# An antibody Fv against Caenorhabditis elegans vitellogenin-1

The surface covered on vitellogenin-1 (vit-1), a yolk protein precursor of Caenorhabditis elegans, consisted of strands and their adjoining loops, with hydrophobic and charged side chains lying close together. The binder was an antibody Fv made of a heavy and a light variable domain. All structures and binding changes described here were predicted by computation, and none was measured.

Target sequence: SVCKVQKNQIRTFDDVLYNTPLTTCYSLIAKDCSEEPTFAVLSKKTEKNSEEMIIKVIRGEQEIVAQLQNEEIRVKVDGKKILSEDYSAHQIERLGESDIVIELPEGEVRFDGYTIKTQLPSYSRKNQLCGLCGNNDDESTNEFYTSDNTETKDIEEFHRSYLLKNEECE

Starting design: VH: EVQLVQSGAEVKKPGSSVKVSCKASGGTFSNYAISWVRQAPGQGLEWMGVIIPIFGTANYAQKFQGRVTITADESTSTAYMELSSLRSEDTAVYYCARGKYRGSYFDYWGQGTLVTVSS VL: NFMLTQPHSVSESPGKTVTISCTRSSGSIASYYVQWYQQRPGSAPTTVIYEDNQRPSGVPDRFSGSIDSSSNSASLTISGLKTEDEADYYCQSYDSSTHWVVFGGGTKLTVL

Predicted starting complex, target first:
């Protein structure tokens, strides 16, 4: 199963396409919401009117932040800039100057500054995923569940429930 | 403005447990690191553990492993620290503190919660 | 694991400069960021220096931080000492393998 975030749109794990007005605040894209979470993927826009994004991946004991700067992907692990020669020590693979893969426990996240592709096995974390990418339950009906696991038909309420506002963003 | 507001002082008997809350006002705290730090009377600061609420997993200092549980409730923007099997030497002020990520400095501190353990 | 060792107390007169040291027992002080916290009696700690030598907004520039790799130590320097600077000061660093936060033992600054 693949969830794709690109051009202000999300195609969920369950193949549901909808508009997502990502902001300069982080939004939760996909997370292992089981009793023993193993990963979370978050994203924000670099600027209000840009299609360029910053990605944050929380994986076990590490927090990985990546963004495109000067046509090259820059990676920080736990706030410290990592050079491409150190990527493999953090289960990150560089595919090109602007393209990386970040390994997940049972999947991966591919990011090039403009597109986020989260790929998980179809058997992985069934009905235990949450976020804007949906729950990966193989049903394509309107399955907008807010962060408190309440079903909603209001896409704005759905987006708002995964938005992480703070003093540094709007 | 972000503030961390903790629950009030508690008096406990040895062998019991205490659960201290830390509520973030002024926004969500889900992708921040929330640490718990205690200070016994006349003593220095002692780190107990950390949680990133959106991730949900906590890490604990070795000294407290097995006695402390740190949790978070994202819907209420509240973190909790529960310390079990209390002893008189657990009498301390317990602080929560926020960092923007794991490994960052603490940019906001709660006001502290005095826990007194006496018979 | 490692320890951060600070002097138990220091004192100095108003207007003068004081330096509080923080020595790391194992591993390099330069490999991990050092923070400094000020705690006045009855109050929660506040940050005066982060990431070795950076000041949060609102902290006067008479507070400065530095790293000395040769002595494996960090230092907090307060110039133009004022009576309001009388407080306990704690350094703090990290064990990256465990993500454990380690505080120094604290230094009581007295302004005479």
């Amino acid at each position: 199963s693949v969830c794709k975030v690109q051009k202000n749109q999300i195609r969920t794990f369950d193949d549901v396409l909808y508009n997502t007005p990502l902001t300069t605040c982080y939004s939760l894209i996909a997370k292992d919401c089981s009793e023993e979470p193993t990963f979370a993927v978050l994203s924000k826009k670099t600027e209000k009117n840009s299609e360029e994004m910053i990605i944050k991946v929380i994986r076990g004991e590490q927090e990985i932040v990546a963004q495109l700067q000067n046509e090259e992907i820059r990676v920080k692990v736990d706030g410290k800039k990592i050079l491409s020669e150190d990527y493999s020590a953090h289960q990150i693979e560089r595919l090109g100057e602007s393209d990386i893969v970040i390994e997940l426990p049972e999947g991966e996240v591919r990011f090039d500054g403009y597109t986020i592709k989260t790929q998980l096995p179809s058997y992985s974390r069934k009905n235990q995923l949450c976020g804007l990418c949906g729950n990966n339950d193989d049903e394509s009906t309107n399955e907008f569940y807010t962060s408190d696991n309440t079903e909603t038909k209001d896409i704005e309420e759905f987006h708002r429930s995964y938005l992480l506002k703070n003093e540094e963003c709007e | 403005e972000v503030q961390l507001v903790q629950s009030g002082a508690e008096v406990k008997k040895p062998g019991s447990s205490v659960k201290v809350s830390c509520k973030a006002s002024g926004g969500t705290f889900s992708n921040y690191a929330i640490s718990w730090v205690r200070q016994a009377p006349g003593q220095g600061l002692e780190w107990m553990g950390v949680i990133i609420p959106i991730f949900g997993t906590a890490n604990y200092a070795q000294k407290f492993q097995g006695r402390v549980t740190i949790t978070a409730d994202e819907s209420t923007s509240t973190a909790y620290m529960e310390l079990s099997s209390l002893r008189s030497e657990d009498t301390a002020v317990y602080y929560c503190a926020r960092g923007k990520y794991r490994g960052s400095y603490f940019d906001y501190w709660g006001q502290g919660t005095l826990v007194t353990v006496s018979s | 694991n490692f320890m951060l060792t600070q002097p138990h107390s220091v004192s100095e007169s108003p207007g003068k400069t004081v330096t509080i040291s923080c020595t790391r027992s194992s591993g390099s002080i330069a490999s991990y960021y050092v923070q400094w916290y000020q705690q006045r009696p009855g109050s929660a700690p506040t940050t005066v220096i982060y990431e070795d030598n950076q000041r949060p907004s609102g902290v006067p520039d008479r507070f400065s931080g530095s790293i000395d790799s040769s002595s494996n130590s960090a230092s907090l320097t307060i110039s133009g000492l004022k009576t309001e600077d009388e407080a306990d000061y704690y350094c703090q660093s990290y064990d990256s393998s465990t993500h454990w936060v380690v505080f120094g033992g604290g230094t009581k600054l007295t302004v005479l």

Residues are numbered sequentially along each chain, without an antibody numbering scheme, and the binder's are marked heavy or light. Each mutant was compared with its parent, the best design up to that point. The first parent was the starting design, which could not be placed reliably on the target.

## 1. Heavy A58->P

Heavy A58->P probably left predicted binding just as poor as before. Proline restricts the backbone and could have stiffened CDR-H2, but neither version had a dependable binding mode, so there were no contacts to compare. The mutation was not kept.

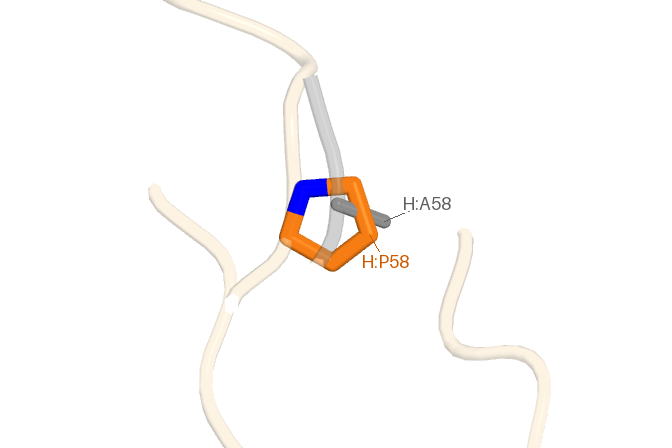
Heavy A58->P is shown with the old side chain in gray and the new one in orange; target residues, blue in the close-ups, were too distant to draw here. Throughout, dashed lines are the polar contacts of just the one model drawn; only those that persist from model to model count as bonds in the text.

## 2. Light T98->N

Light T98->N appeared, in the model, to leave the binder as ineffective as its parent. This exchange of small polar side chains in CDR-L3 left the position of the Fv unresolved, and the starting design remained the parent.

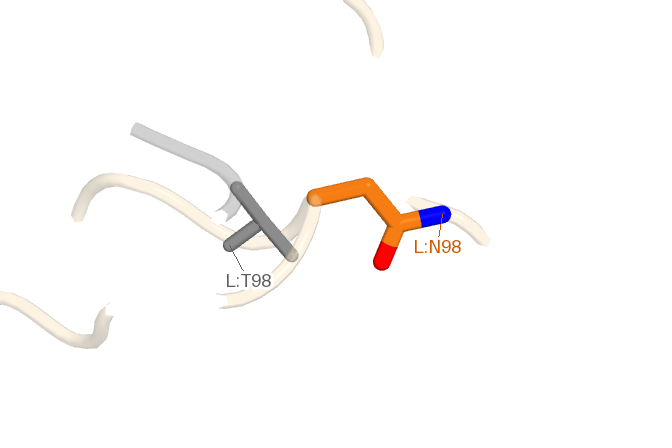
Light T98->N is shown with the parent superposed on the mutant and no target residue close enough to draw.

## 3. Heavy T28->P / heavy V50->A / light Y32->N

There was reason to expect that heavy T28->P / heavy V50->A / light Y32->N made binding far stronger. The Fv now adopted a defined position. Heavy P28 in CDR-H1 rested against target loop residues N166 and E168, light N32 in CDR-L1 grazed target K80, and heavy A50 in CDR-H2 made no persistent contact.

Proline may have shaped CDR-H1 to meet the target loop, while any effect of the alanine was presumably indirect. Because the mutations arrived together, none could take the credit alone. All three were carried forward.

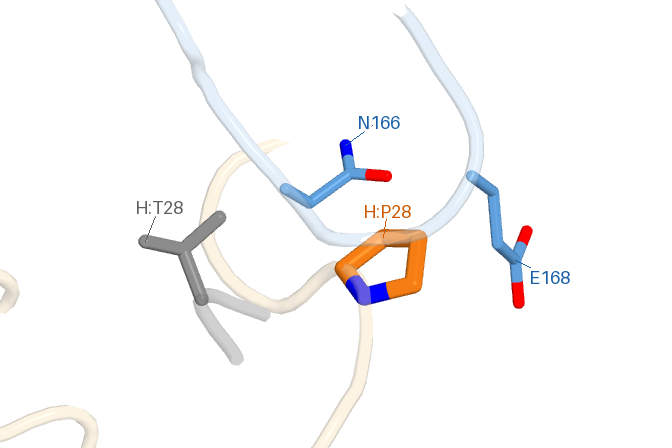
Heavy T28->P is shown beside target N166 and E168, with the parent superposed on the mutant.

## 4. Heavy P28->T / heavy A50->I / light N32->Y

Put simply, heavy P28->T / heavy A50->I / light N32->Y made the modelled binder stick far less tightly. The defined binding mode disappeared, and with it the proline's contacts with target N166 and E168. This sequence was the starting design with isoleucine in place of the similar valine at heavy 50, so its similar behaviour was understandable. Mutant 3 remained the parent.

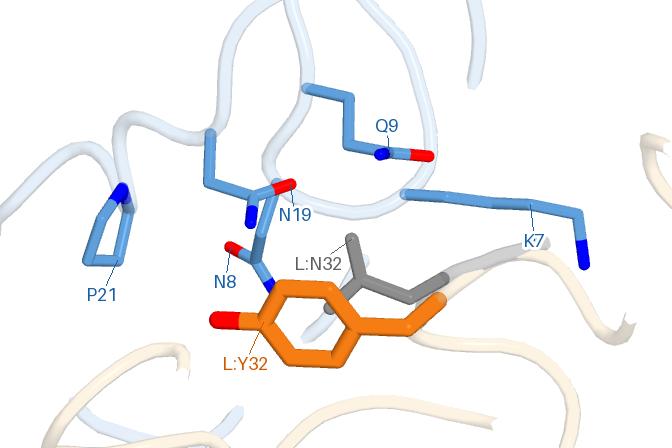
Light N32->Y is shown with target K7, N8, Q9, N19 and P21, the parent being superposed on the mutant.

## 5. Heavy P28->T / light N32->H

Heavy P28->T / light N32->H was predicted to weaken binding greatly. Heavy T28 hydrogen-bonded to target N166, replacing the proline's packing against N166 and E168. Light H32 reached further than asparagine had, bonding to the backbone of target D78 and leaning on K80.

Elsewhere, heavy I54 lost its hold on target L42 and L164, and heavy Y101 traded target E63 for K56. The new polar contacts may have been poor compensation for the lost hydrophobic packing. The parent was retained.

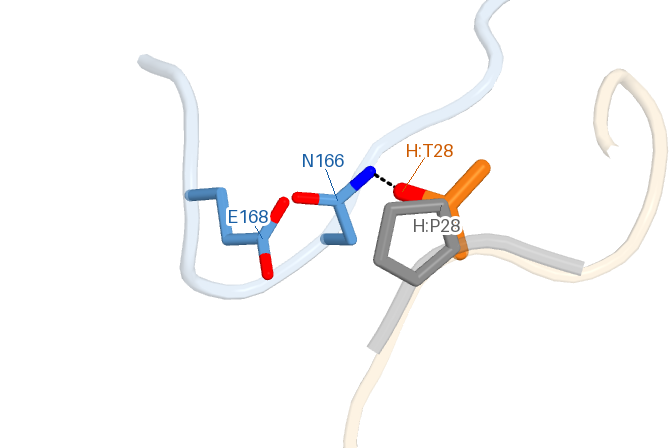
Heavy P28->T is shown with target N166 and E168.

## 6. Heavy P28->T / heavy A50->I

Heavy P28->T / heavy A50->I probably left the modelled binder holding the target far less tightly. Heavy T28 only brushed target K165, N166 and E167, and heavy I50, like the alanine, had no lasting contact. Heavy V2 gained packing with target E167. Heavy N31 met target Y26 and exchanged its backbone hydrogen bond to K56 for one from its side chain. However, heavy I52 parted from target I58, and heavy Y101 from target E63.

The mutant was dropped. It differed from mutant 4 only at light 32, which suggested that asparagine there supported a defined binding mode better than tyrosine in this background.

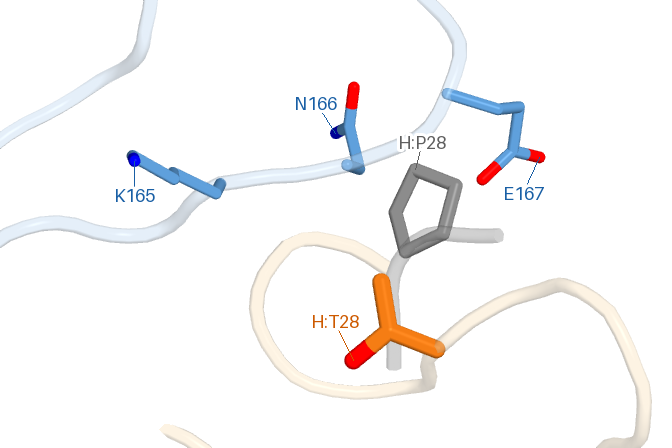
Heavy P28->T is shown near target K165, N166 and E167, with the parent superposed on the mutant.

## 7. Heavy P28->T / heavy A50->W / light N32->Y

Heavy P28->T / heavy A50->W / light N32->Y appeared, by prediction, to render the binder far less potent. Heavy T28 lay against target N166 and bonded to the backbone of K165. Light Y32 bonded to the backbone of target D78 and contacted D78 and K80. Heavy K100 gained a salt bridge with target E168, and light H99 a hydrogen bond to the backbone of target E61.

In exchange, heavy I54 lost target L42, heavy Y101 lost target V65, and heavy G103 lost its backbone pairing with target D78. Again, added polar contacts seemed not to repay lost nonpolar packing. Heavy W50 made no stable contact, yet allowed a defined position where the isoleucine of mutant 4 had not, so size alone did not explain this site. Mutant 3 stayed the parent.

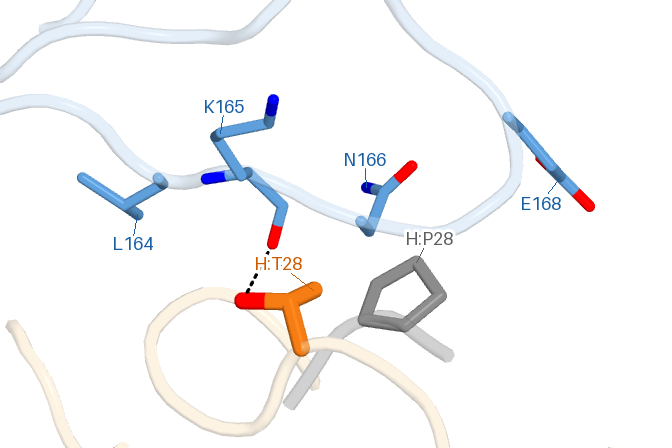
Heavy P28->T is shown with target L164, K165, N166 and E168.

## 8. Heavy G99->S / heavy Y108->I

There was reason to expect slightly stronger binding from heavy G99->S / heavy Y108->I. These positions, at opposite ends of CDR-H3, made no sustained target contact before or after, and heavy I54 lost its packing with target L164. The contacts therefore did not explain the gain, although a change in support for the loop was possible. This mutant became the parent.

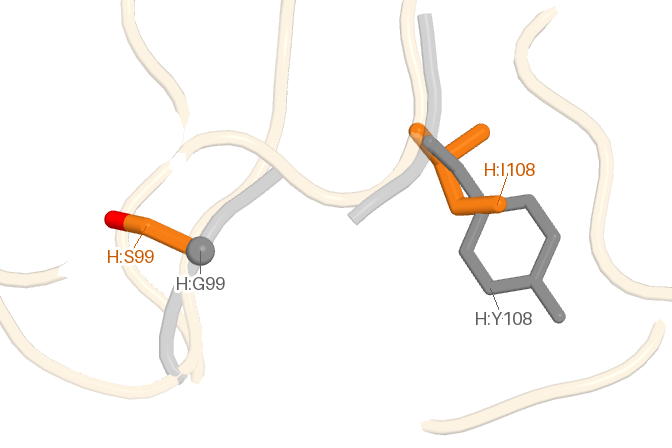
Heavy G99->S / heavy Y108->I is shown with no target residue near enough to draw.

## 9. Heavy N59->K / heavy K100->R

In plain terms, heavy N59->K / heavy K100->R greatly loosened the binder's predicted grip. Heavy K59 in CDR-H2 kept the asparagine's contact with target E61 and added a salt bridge, while light H99 gained a hydrogen bond to the same glutamate. In CDR-H3, heavy K100 had skimmed target K56 and E63, whereas arginine skimmed only K56.

Meanwhile, heavy I52 and F55 lost their packing with target I58 and G60, respectively, and the backbone of heavy G27 lost its bond to target E167. The new charge pair may have come at the expense of how CDR-H2 was seated. Neither mutation was kept.

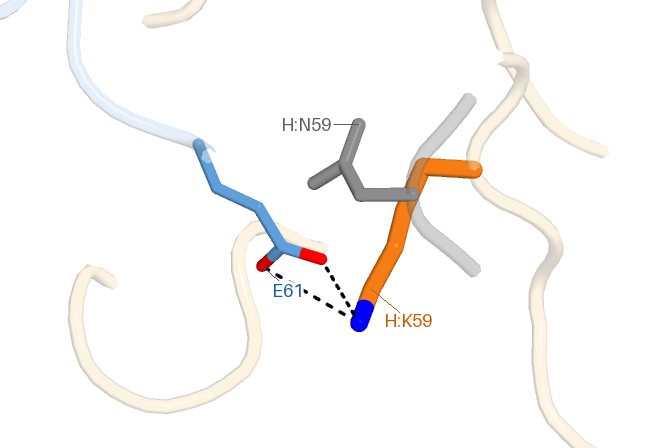
Heavy N59->K is shown with target E61.

## 10. Heavy P28->T / heavy S99->G / heavy Y105->A

The calculations predicted that heavy P28->T / heavy S99->G / heavy Y105->A weakened binding. Heavy T28 lay against target L164 and K165 instead of N166 and E168, and neither CDR-H3 position engaged the target steadily in either form. Heavy Y32 gained a hydrogen bond to target E168, but the backbones of heavy G27 and F55 lost theirs to target E167 and K31. Those losses may have outweighed the gain. Mutant 8 remained the parent.

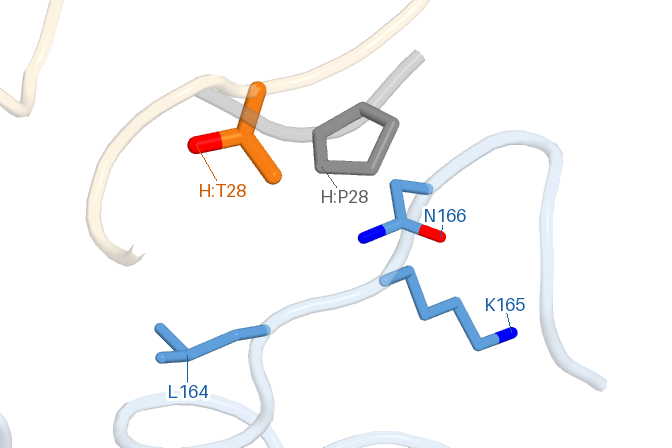
Heavy P28->T is shown near target L164, K165 and N166, with the parent superposed on the mutant.

## 11. Heavy I52->F / heavy R102->L / light A30->W / light S31->K

Heavy I52->F / heavy R102->L / light A30->W / light S31->K probably left computed binding far weaker. No reliable binding mode survived. In the parent, heavy I52 had fitted against target I58 and E63. Heavy R102 in CDR-H3 had lain among target E61, E63 and D78, hydrogen-bonding to the E61 backbone and, through its own backbone, to E63. The backbones of light A30 and S31 had bonded to target K80.

Leucine was chemically ill suited to that acidic patch, the aromatic rings may have crowded their sites, and the new lysine may have repelled target K80. These possibilities could not be separated, and the mutant was discarded.

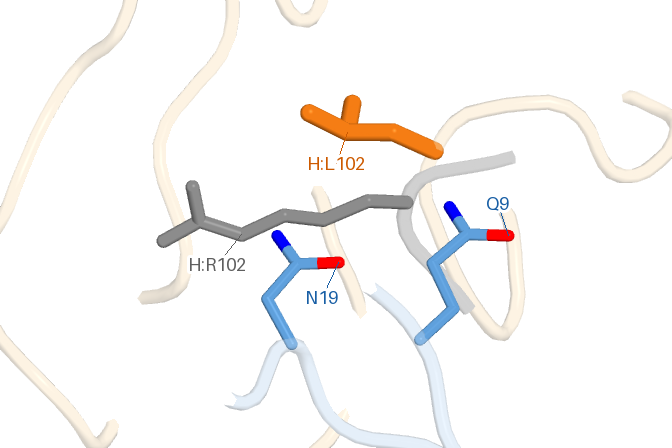
Heavy R102->L is shown with target Q9 and N19, the parent being superposed on the mutant.

## 12. Heavy P28->T / heavy N31->D / heavy Y105->A / light N32->H

Heavy P28->T / heavy N31->D / heavy Y105->A / light N32->H may have made the binder slightly more potent, according to the model. Heavy D31 in CDR-H1 preserved the asparagine's backbone bond to target K56 and its packing with L164, and added a salt bridge to K56. Heavy T28 touched target N166 but no longer E168, and heavy 105 still lacked a stable contact. Light H32 again bonded to the target D78 backbone and rested on K80. Backbone bonds from heavy G27 to target E167 and from light S31 to target K80 were lost.

The other three mutations had all appeared in mutants predicted to be weaker, making the salt bridge a plausible, though unisolated, source of the gain. All four passed into the new parent.

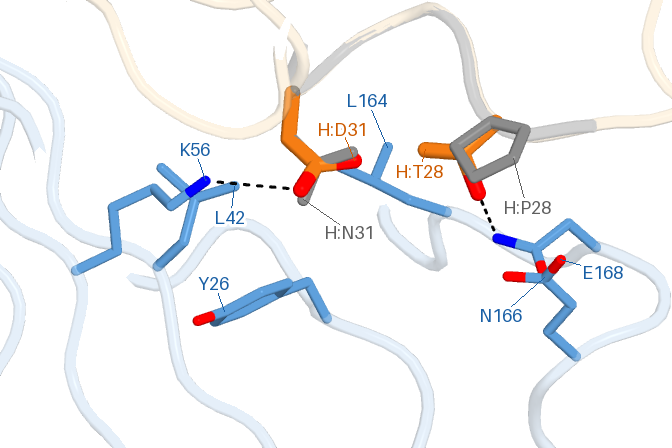
Heavy N31->D / heavy P28->T is shown with target Y26, L42, K56, L164, N166 and E168.

## 13. Heavy I52->K / heavy I54->D / light H32->D

There was reason to expect that heavy I52->K / heavy I54->D / light H32->D made binding far weaker. The Fv could no longer be positioned with confidence. Heavy I52 had contacted target I58 and E63, and heavy I54 had nestled among target L28, L42 and L164. Burying charges against this largely nonpolar surface would probably cost hydration with little return. Light D32 also put an acid where histidine had bonded to the backbone of target D78, itself acidic. Mutant 12 remained the parent.

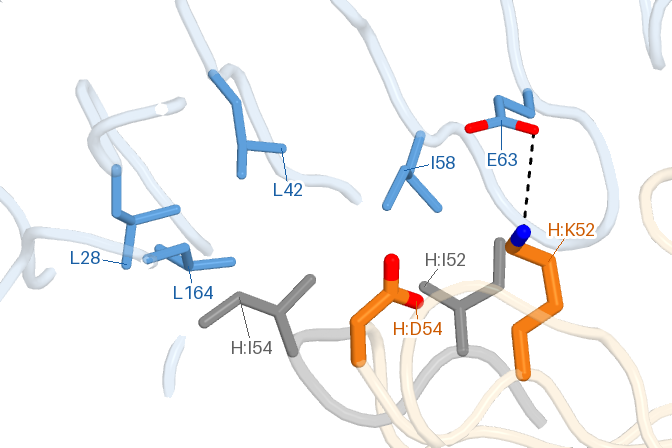
Heavy I54->D / heavy I52->K is shown with target L28, L42, I58, E63 and L164.

## 14. Heavy T28->P / heavy S35->T / light H32->N

Put simply, heavy T28->P / heavy S35->T / light H32->N made the modelled binder stick slightly more tightly. Proline contacted target E168 as well as N166, and neighbouring heavy G27 recovered its backbone bond to target E167. Light N32 gave up the histidine's bond to target D78 and only grazed K80. Heavy 35 in CDR-H1 had no consistent contact as either residue. A better fit of CDR-H1 to the target loop may have offset the light-chain losses, and this mutant became the parent.

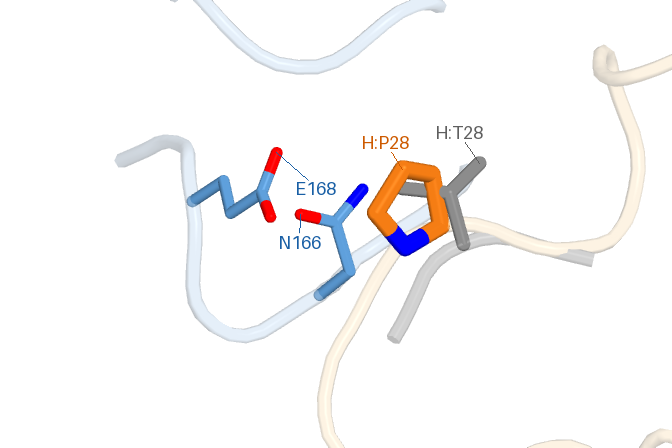
Heavy T28->P is shown with target N166 and E168.

## 15. Heavy T57->V / heavy K100->H

Heavy T57->V / heavy K100->H was predicted to weaken binding slightly. Heavy V57 in CDR-H2 settled against target P37, which threonine had scarcely reached, and heavy I52 gained contact with target E63. Heavy H100, like lysine, only skimmed target K56 and E63. These contacts did not account for the decline, and the parent was retained.

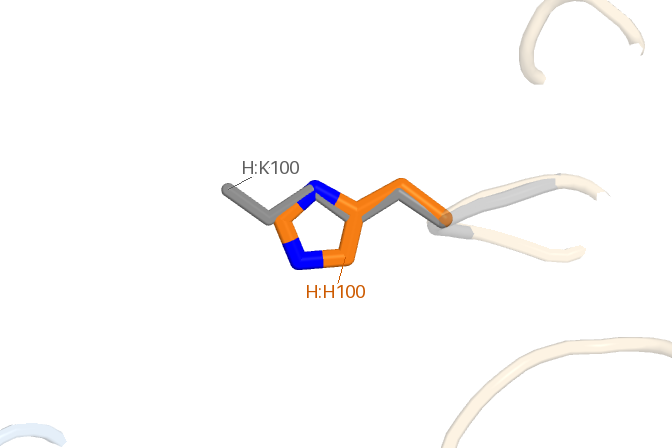
Heavy K100->H is shown with no target residue close enough to draw.

## The resulting design and the target's preferences

Mutant 14 was the best design overall, with predicted binding far stronger than at the start. It carried heavy T28->P / N31->D / S35->T / V50->A / G99->S / Y105->A / Y108->I and light Y32->N.

Final design: VH: EVQLVQSGAEVKKPGSSVKVSCKASGGPFSDYAITWVRQAPGQGLEWMGAIIPIFGTANYAQKFQGRVTITADESTSTAYMELSSLRSEDTAVYYCARSKYRGSAFDIWGQGTLVTVSS VL: NFMLTQPHSVSESPGKTVTISCTRSSGSIASNYVQWYQQRPGSAPTTVIYEDNQRPSGVPDRFSGSIDSSSNSASLTISGLKTEDEADYYCQSYDSSTHWVVFGGGTKLTVL

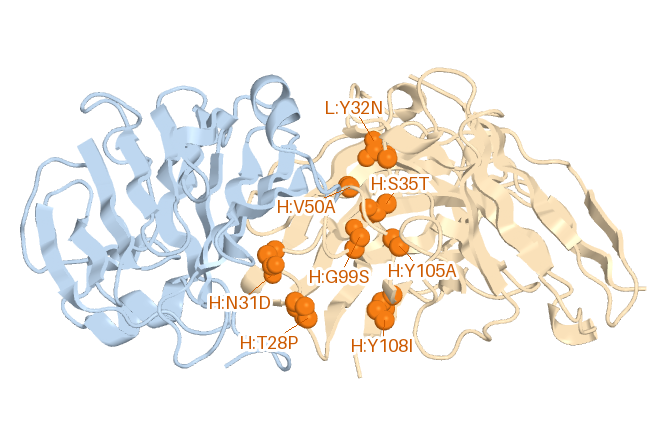
The final complex is shown with the target in pale blue, the binder in pale orange and the side chains that differ from the start as orange spheres.

The predictions favored a hydrophobic CDR-H2, with heavy I52 against target I58, heavy I54 among target L28, L42 and L164, and heavy F55 across target P37, T38, F39, I58 and G60. Backbone bonds tied this loop to target K31. In CDR-H1, the favored combination placed a rigid proline at heavy 28 against target N166 and E168, and an acid at heavy 31 opposite target K56.

In CDR-H3, the preferred designs kept aromatic heavy Y101 over target V65 and its neighbours, basic heavy R102 among the target acids E61, E63 and D78, and heavy G103 paired with the target D78 backbone. Light A30 and Y33 met target K80, light Y94 met target D78, and light H99 met target E61. Alanine at heavy 50 and asparagine at light 32 accompanied the best result despite little direct contact.

Most of these preferences were inferred from grouped mutations. Within that limit, the predictions argued against putting charges on the hydrophobic face of CDR-H2, against removing heavy R102 while enlarging other contact residues, and against gaining hydrogen bonds or salt bridges at the cost of established nonpolar packing.